Scientist: An arginine juts from a helix of the target, a carrier domain-containing protein from Nocardia arthritidis, and meets aromatic side chains of an antibody Fv.

The target is: MVLMNTENVSAESIADNLEARVRRIGQIDANEIEFNRSVHLFEMGYLDSMGAVRLIEFIEGTYCLKLSEEQLNDSTFRSINGMARIVANILSQRNVA

The starting Fv is: VH: QVQLVQSGAEVKKPGASVKVSCKASGYTSTLQQHHWVRQAPGQGLEWMGETLWWLDIETYNEKFKGKATMTRDTSTSTAYMELSSLRSEDTAVYYCTIALALGLIRNYWGQGTLVTVSS VL: DIVMTQTPLSLSVTPGQPASISCRSSQSLVDDDDNTYLEWYLQKPGQSPKLLIYKASNRASGVPDRFSGSGSGTGFTLKISRVEAEDVGVYYCFQRFQNPLTFGGGTKLEIK

This is the structural model for those sequences.
Amino acid sequence: MVLMNTENVSAESIADNLEARVRRIGQIDANEIEFNRSVHLFEMGYLDSMGAVRLIEFIEGTYCLKLSEEQLNDSTFRSINGMARIVANILSQRNVA
Amino acid sequence: QVQLVQSGAEVKKPGASVKVSCKASGYTSTLQQHHWVRQAPGQGLEWMGETLWWLDIETYNEKFKGKATMTRDTSTSTAYMELSSLRSEDTAVYYCTIALALGLIRNYWGQGTLVTVSS
Amino acid sequence: DIVMTQTPLSLSVTPGQPASISCRSSQSLVDDDDNTYLEWYLQKPGQSPKLLIYKASNRASGVPDRFSGSGSGTGFTLKISRVEAEDVGVYYCFQRFQNPLTFGGGTKLEIK
């Protein structure tokens, strides 16, 4: 769970990690046809409140970052793709600072 | 200074309903993760459910589905729990609590609301 | 449901002496990232519960360092290195690994 260097961490690679973890947390069957990276994870019932907290802790631990209140409230922080975009933006801003 | 202030004690007859309120003050974050916990007289603690306000997720202990309904008013920072079809076994102190906000290691509890159900 | 079993049910301790409380879960509380979802609470007489320990071993803010938690998997221990009069109350372990979240039955600590 460690970023090894300053090489660009793409939104796609972040989405890969998030999907794998969401499927484990939510015990989502490989055959679940309605699940994809764009669905609203909570409205669709794929994650409950405990799962949401675990996913956020996973993100913060994996990418060594802290999600702000603004980022957690972002309307796109509800799907794998939305979360991946937010994380990618945080990581890109670290290189400027 | 964060405080959770709950509504006062209630005495109800079997079959009635009660709505317990829990108002947060001094807590300015929208990242509120609320739990409800009950404690019957002389007994231990029992978790009833939780709500993540910013994600609009409610998770109930299955034992209390149909008995308890958790709602909230974000404009007043007030959580509510309604208990329906009260029975004597529902006599307990009901606590609201704000669990850890993500990355903040804090735990705030209301003072508890005694609900007594007797004929 | 995950059953949380505490021992002892009660203990009486001379002030200044150590105390140890055990909690066992019916299932592992450890996730794939090696996080342990076990908390300890103290309910002092006439008061609401208060968080002491989270993730098995981390002290909550404001909790004295005489309190320590340990354990992983299914076995957990809360230790108080030197018991003080203010430590009187009922101690609960609590798992937040799986719905429904469950408390242990409690351990009452008294001063001799």

Colleague: That arginine is R54. Numbering is sequential along each chain; antibody residues carry VH or VL, and unprefixed residues are the target's. All structures and binding effects here come from computation, not measurement.

Scientist: What does the first round, VH I57M + VH L100F + VL D32E, do?

Colleague: It ranks worse. In CDR-H2, VH M57 covers F42, D48 and S49 just as isoleucine does, and VH position 100 makes no lasting contact either way. VL E32 adds a salt bridge to R21, so the contacts don't explain the decline.

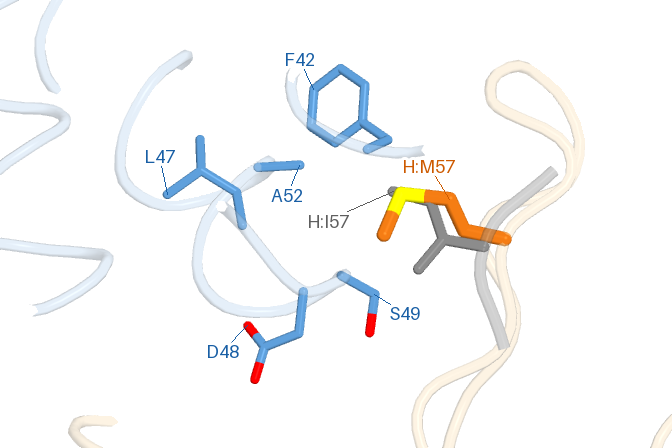
VH I57M near F42, D48 and S49, with the old side chain gray, the new one orange and target residues blue. Each close-up shows one of several predicted models, with close polar atoms joined by dashes; the discussion ignores those that don't recur across predictions.

Scientist: And VH W54F + VL D32E + VL Y37R?

Colleague: Predicted binding is improved, and this becomes the parent sequence. The smaller ring of VH F54 reaches hydrophobic I56 as well as L72. In CDR-L1, VL E32 pairs with R54 instead of R24, and VL R37 turns a hydrogen bond to E57 into a salt bridge, despite lying near positive R54. Any of these may contribute.

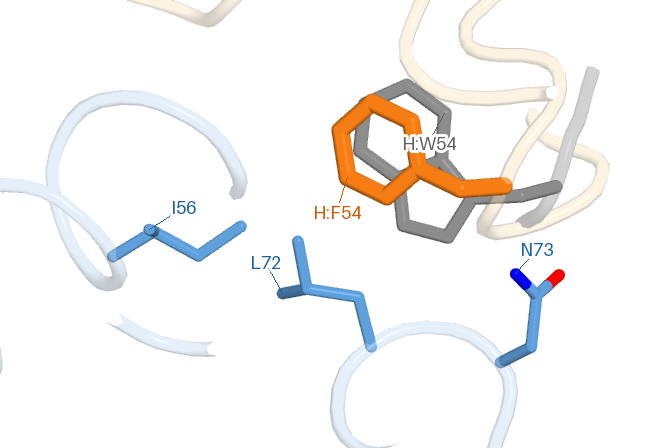
VH W54F beside I56, L72 and N73.

Scientist: How about VH S29Y + VL F97L + VL Q98S?

Colleague: That is a poorer predicted binder. In CDR-H1, VH Y29 rests against E69 without serine's hydrogen bond. In CDR-L3, VL L97 keeps the backbone bond to R54 but loses the packing, perhaps because a flat ring suits arginine better.

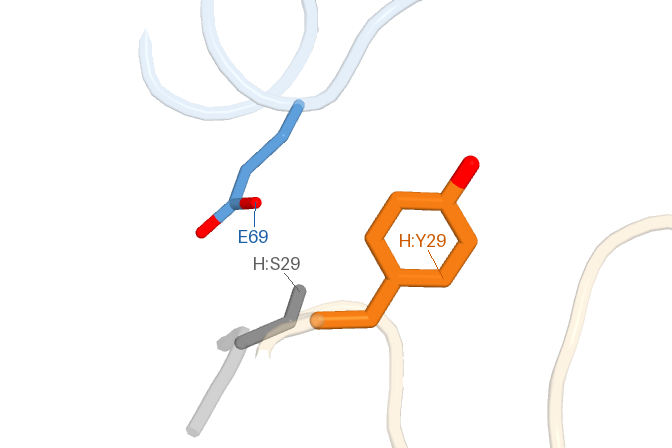
VH S29Y beside E69.

Scientist: What follows from VH I57Y + VL F97N + VL N99V?

Colleague: Predicted binding is greatly reduced. VH Y57 leaves S49, VL N97 trades packing against R54 for a hydrogen bond, and VL V99 only grazes M50. Hydrogen bonds from VH S29 and VH T30 to E69 also vanish, suggesting a wider disturbance.

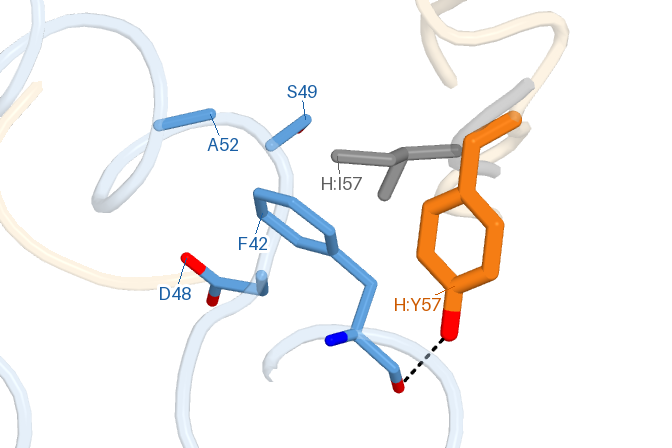
VH I57Y near F42, D48 and S49.

Scientist: And VH L52M + VH I57M + VL F97L?

Colleague: This ranks below the parent sequence. VH M52 meets A52 instead of V53, and VL L97 gives up the packing against R54. VH M57 adds contact with D48, apparently too little to compensate.

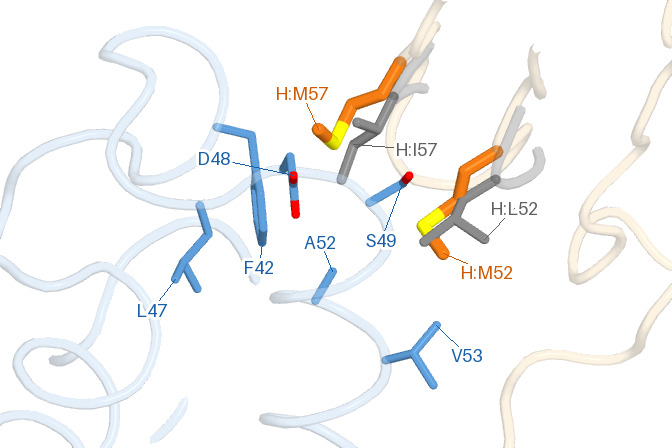
VH I57M + VH L52M near F42, S49, A52 and V53.

Scientist: What about VL E32K + VL R37S + VL N99R?

Colleague: It is far less likely to bind, by the model. No reliable pose emerges, so the new contacts are unknown. The mutations remove salt-bridge partners of R54 and E57, and a lysine near the target's arginines plausibly repels them.

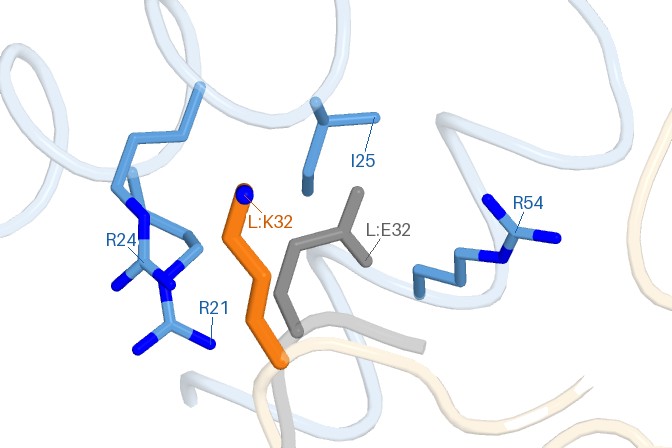
VL E32K laid onto the parent's pose, near R21, R24, I25 and R54.

Scientist: How does VH I57L + VH L102G + VL R37Q fare?

Colleague: It is predicted to destabilize the complex. VH L57 keeps isoleucine's partners, but VH G102 in CDR-H3 has no side chain to cover I56. E57 loses its salt bridges to both VL R37 and VL K55.

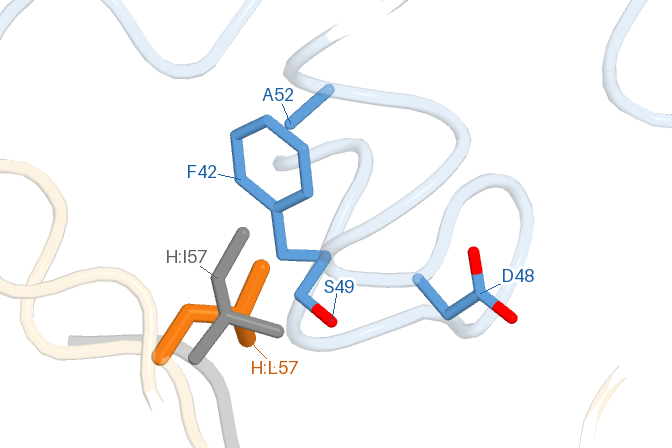
VH I57L near F42, D48 and S49.

Scientist: And VH L31K + VL F97L + VL Q98S?

Colleague: Predicted binding is essentially unchanged. VH K31 still lies against E69 and L72 and adds a hydrogen bond to the backbone of L67. That may offset losing the ring against R54.

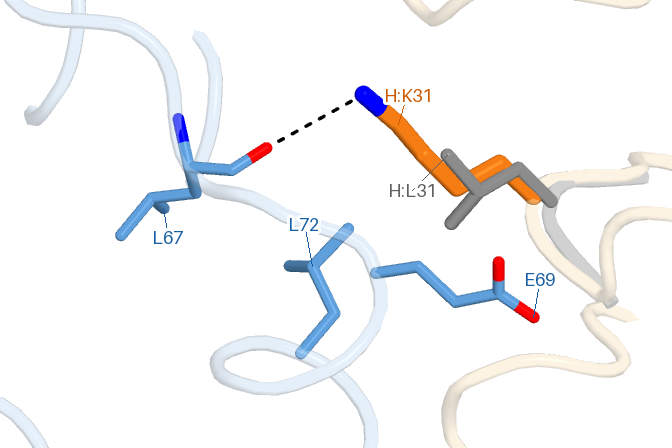
VH L31K beside L67, E69 and L72.

Scientist: What happens with VH S29F + VH F54A + VL D31E?

Colleague: It ranks far worse. VH A54 is too short to reach I56 and L72, and VH F29 loses the hydrogen bond to E69. A new salt bridge from VL E31 to R54 doesn't rescue the combination.

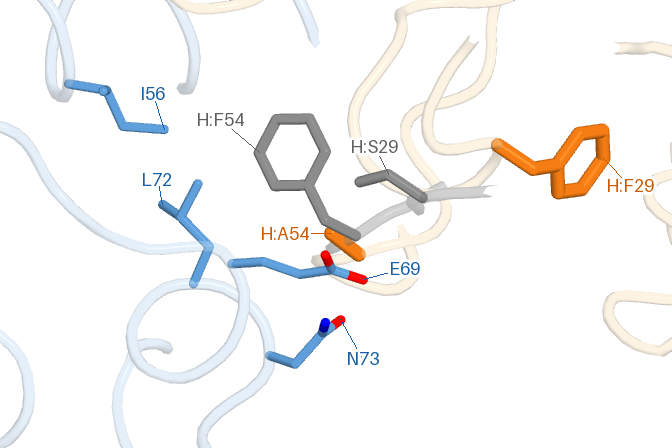
VH F54A + VH S29F near I56, E69, L72 and N73.

Scientist: And with VH E50V + VH F54Y + VL N99F?

Colleague: The result is a much poorer predicted binder. VH V50 cannot make glutamate's hydrogen bond to S49, and VH Y54 leaves I56 and L72 for polar E69 and N73. VL F99 spreads over D48, S49 and M50, but CDR-H1 loses hydrogen bonds to E69.

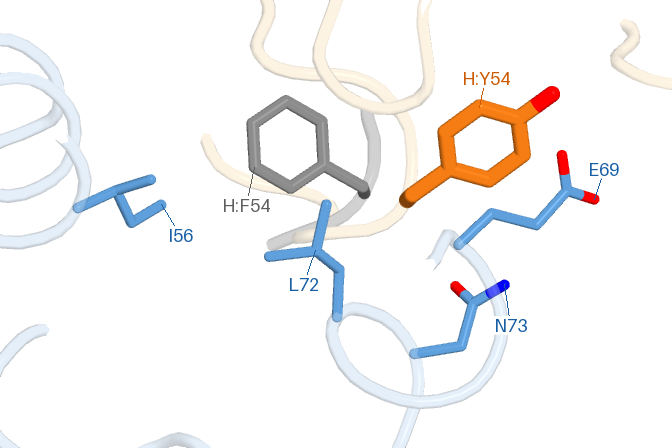
VH F54Y among I56, E69, L72 and N73.

Scientist: Where does VH L31K + VH I57L + VL F97L land?

Colleague: It ranks about level with the parent sequence, which stays. Again VH K31 gains the bond to L67 while VL L97 loses packing against R54. VH L57 preserves contact with F42 and S49, so leucine seems tolerable there.

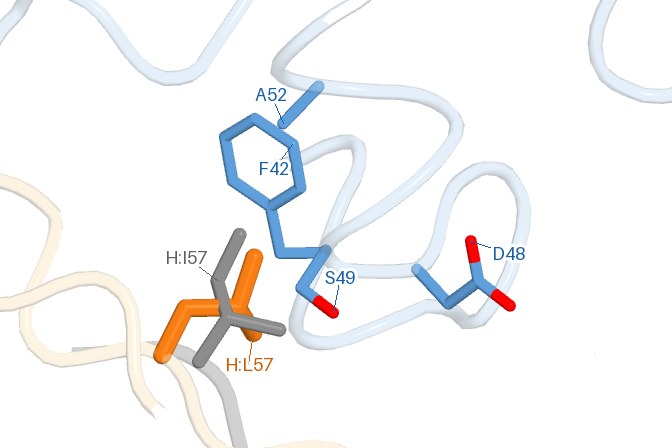
VH I57L beside F42, S49 and A52.

Scientist: What about VH L31K + VL Q98S + VL N99T?

Colleague: This is a better predicted binder and becomes the parent sequence. VH K31 bonds to L67, while VL S98 stays peripheral. VL T99 exchanges packing against M50 for backbone and side-chain hydrogen bonds to D48. Compared with round eight, this design both adds threonine and keeps VL F97, so either could account for the difference.

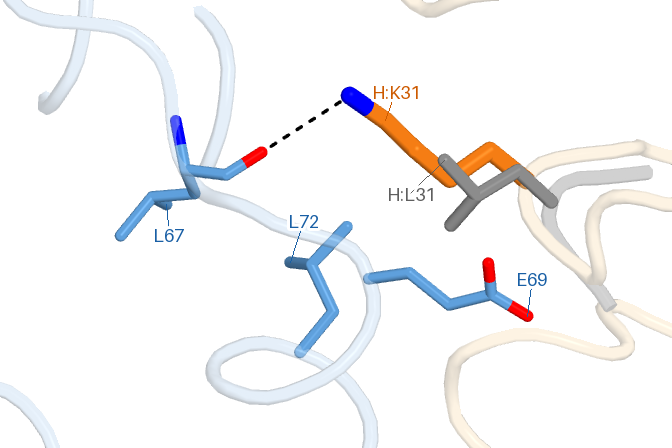
VH L31K near L67, E69 and L72.

Scientist: And VH W53S + VH D56S + VH E58I?

Colleague: Predicted binding holds about steady, and the mutations aren't kept. These CDR-H2 positions at most brush the target, before or after. Elsewhere, VH T30 loses hydrogen bonds while VH K31 gains a salt bridge to E60, possibly an even trade.

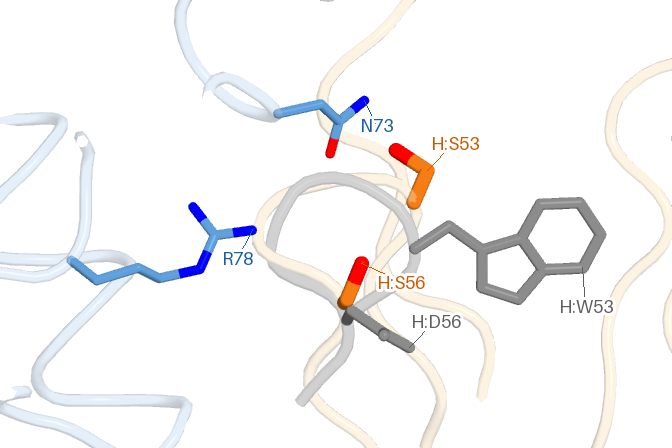
VH W53S + VH D56S near N73 and R78.

Scientist: How about VH Q33N + VH F54Y + VH L55Y?

Colleague: That is predicted to destabilize the complex greatly. The pose shifts, neither tyrosine keeps its predecessor's contact with I56, and VH T30 lets go of E69. The larger, more polar rings may fit this hydrophobic patch poorly.

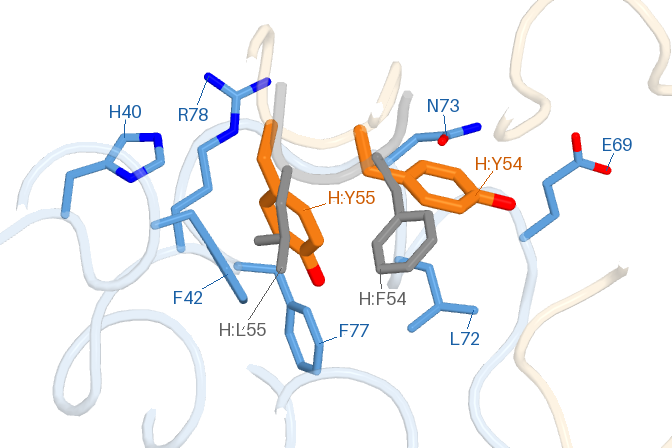
VH L55Y + VH F54Y near F42, L72, N73 and R78, with the old binder laid onto the new pose.

Scientist: What does VH F54Y + VL E32I + VL F97I give?

Colleague: A far worse ranking. Here VH Y54 stays on I56 and L72, so displacement can't explain every result with that tyrosine. The clearer losses surround R54: VL I32 cannot form the salt bridge, and VL I97 loses the backbone bond and most of the contact.

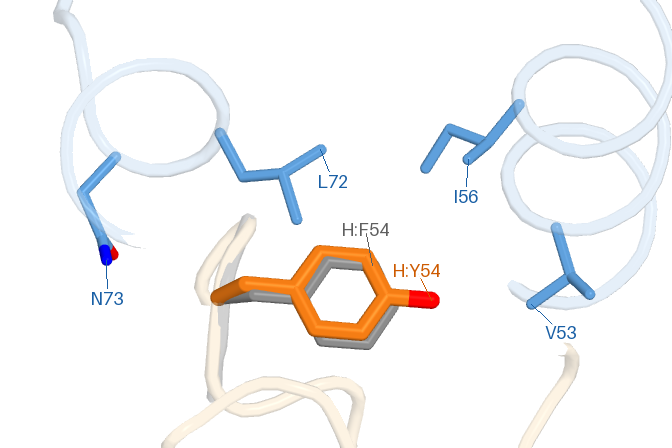
VH F54Y near V53, I56, L72 and N73.

Scientist: And VH L100F + VL R37Q + VL F97L?

Colleague: By the model, it is less likely to bind. Neutral VL Q37 loses the salt bridge to E57, and both VL mutations loosen packing around R54. VH F100, like the leucine it replaces, finds no steady partner.

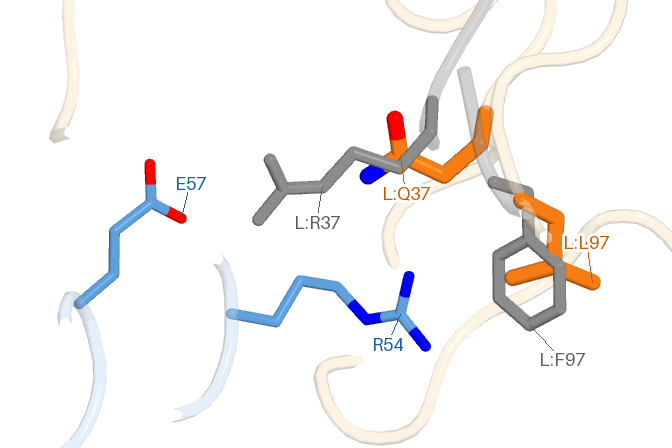
VL F97L + VL R37Q beside R54 and E57.

Scientist: Which design comes out best overall?

Colleague: The one from round twelve, carrying VH L31K + VH W54F + VL D32E + VL Y37R + VL Q98S + VL N99T. It ranks far better than the start, and its interface is predicted with confidence.

Its sequence is: VH: QVQLVQSGAEVKKPGASVKVSCKASGYTSTKQQHHWVRQAPGQGLEWMGETLWFLDIETYNEKFKGKATMTRDTSTSTAYMELSSLRSEDTAVYYCTIALALGLIRNYWGQGTLVTVSS VL: DIVMTQTPLSLSVTPGQPASISCRSSQSLVDEDDNTRLEWYLQKPGQSPKLLIYKASNRASGVPDRFSGSGSGTGFTLKISRVEAEDVGVYYCFQRFSTPLTFGGGTKLEIK

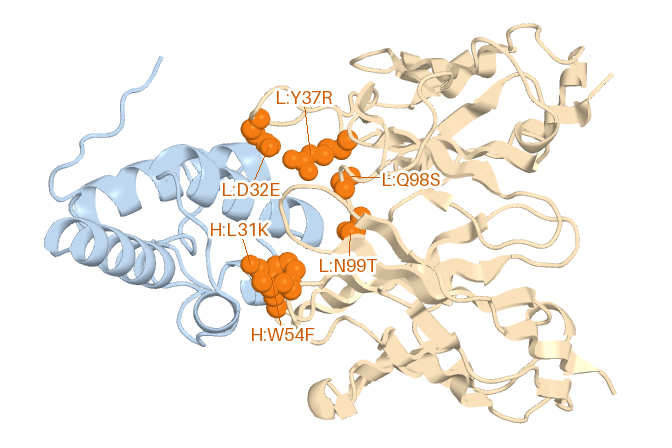
The whole final complex, with the target pale blue, the binder pale orange and side chains that differ from the start as orange spheres.

Scientist: So what does this target want from a binder?

Colleague: The predictions favor hydrophobic cover for F42, V53, I56 and L72, supplied by the ring of VH F54 and aliphatic VH L52, VH L55, VH I57 and VH L102. Next to that, they favor matched charges: acidic VL E32 and VL D33 for R54 and R21, and basic VL R37 for E57, with aromatic VL F97 against R54. The edges suit hydrogen-bonding groups: VH S29 and VH T30 for E69, VH K31 for the L67 backbone, VH E50 for S49 and VL T99 for D48.

Because the mutations come in groups, each preference is an inference. Still, the predictions argue against rings at VH position 29, alanine or tyrosine at VH position 54, and removing the charged partners of R54 and E57.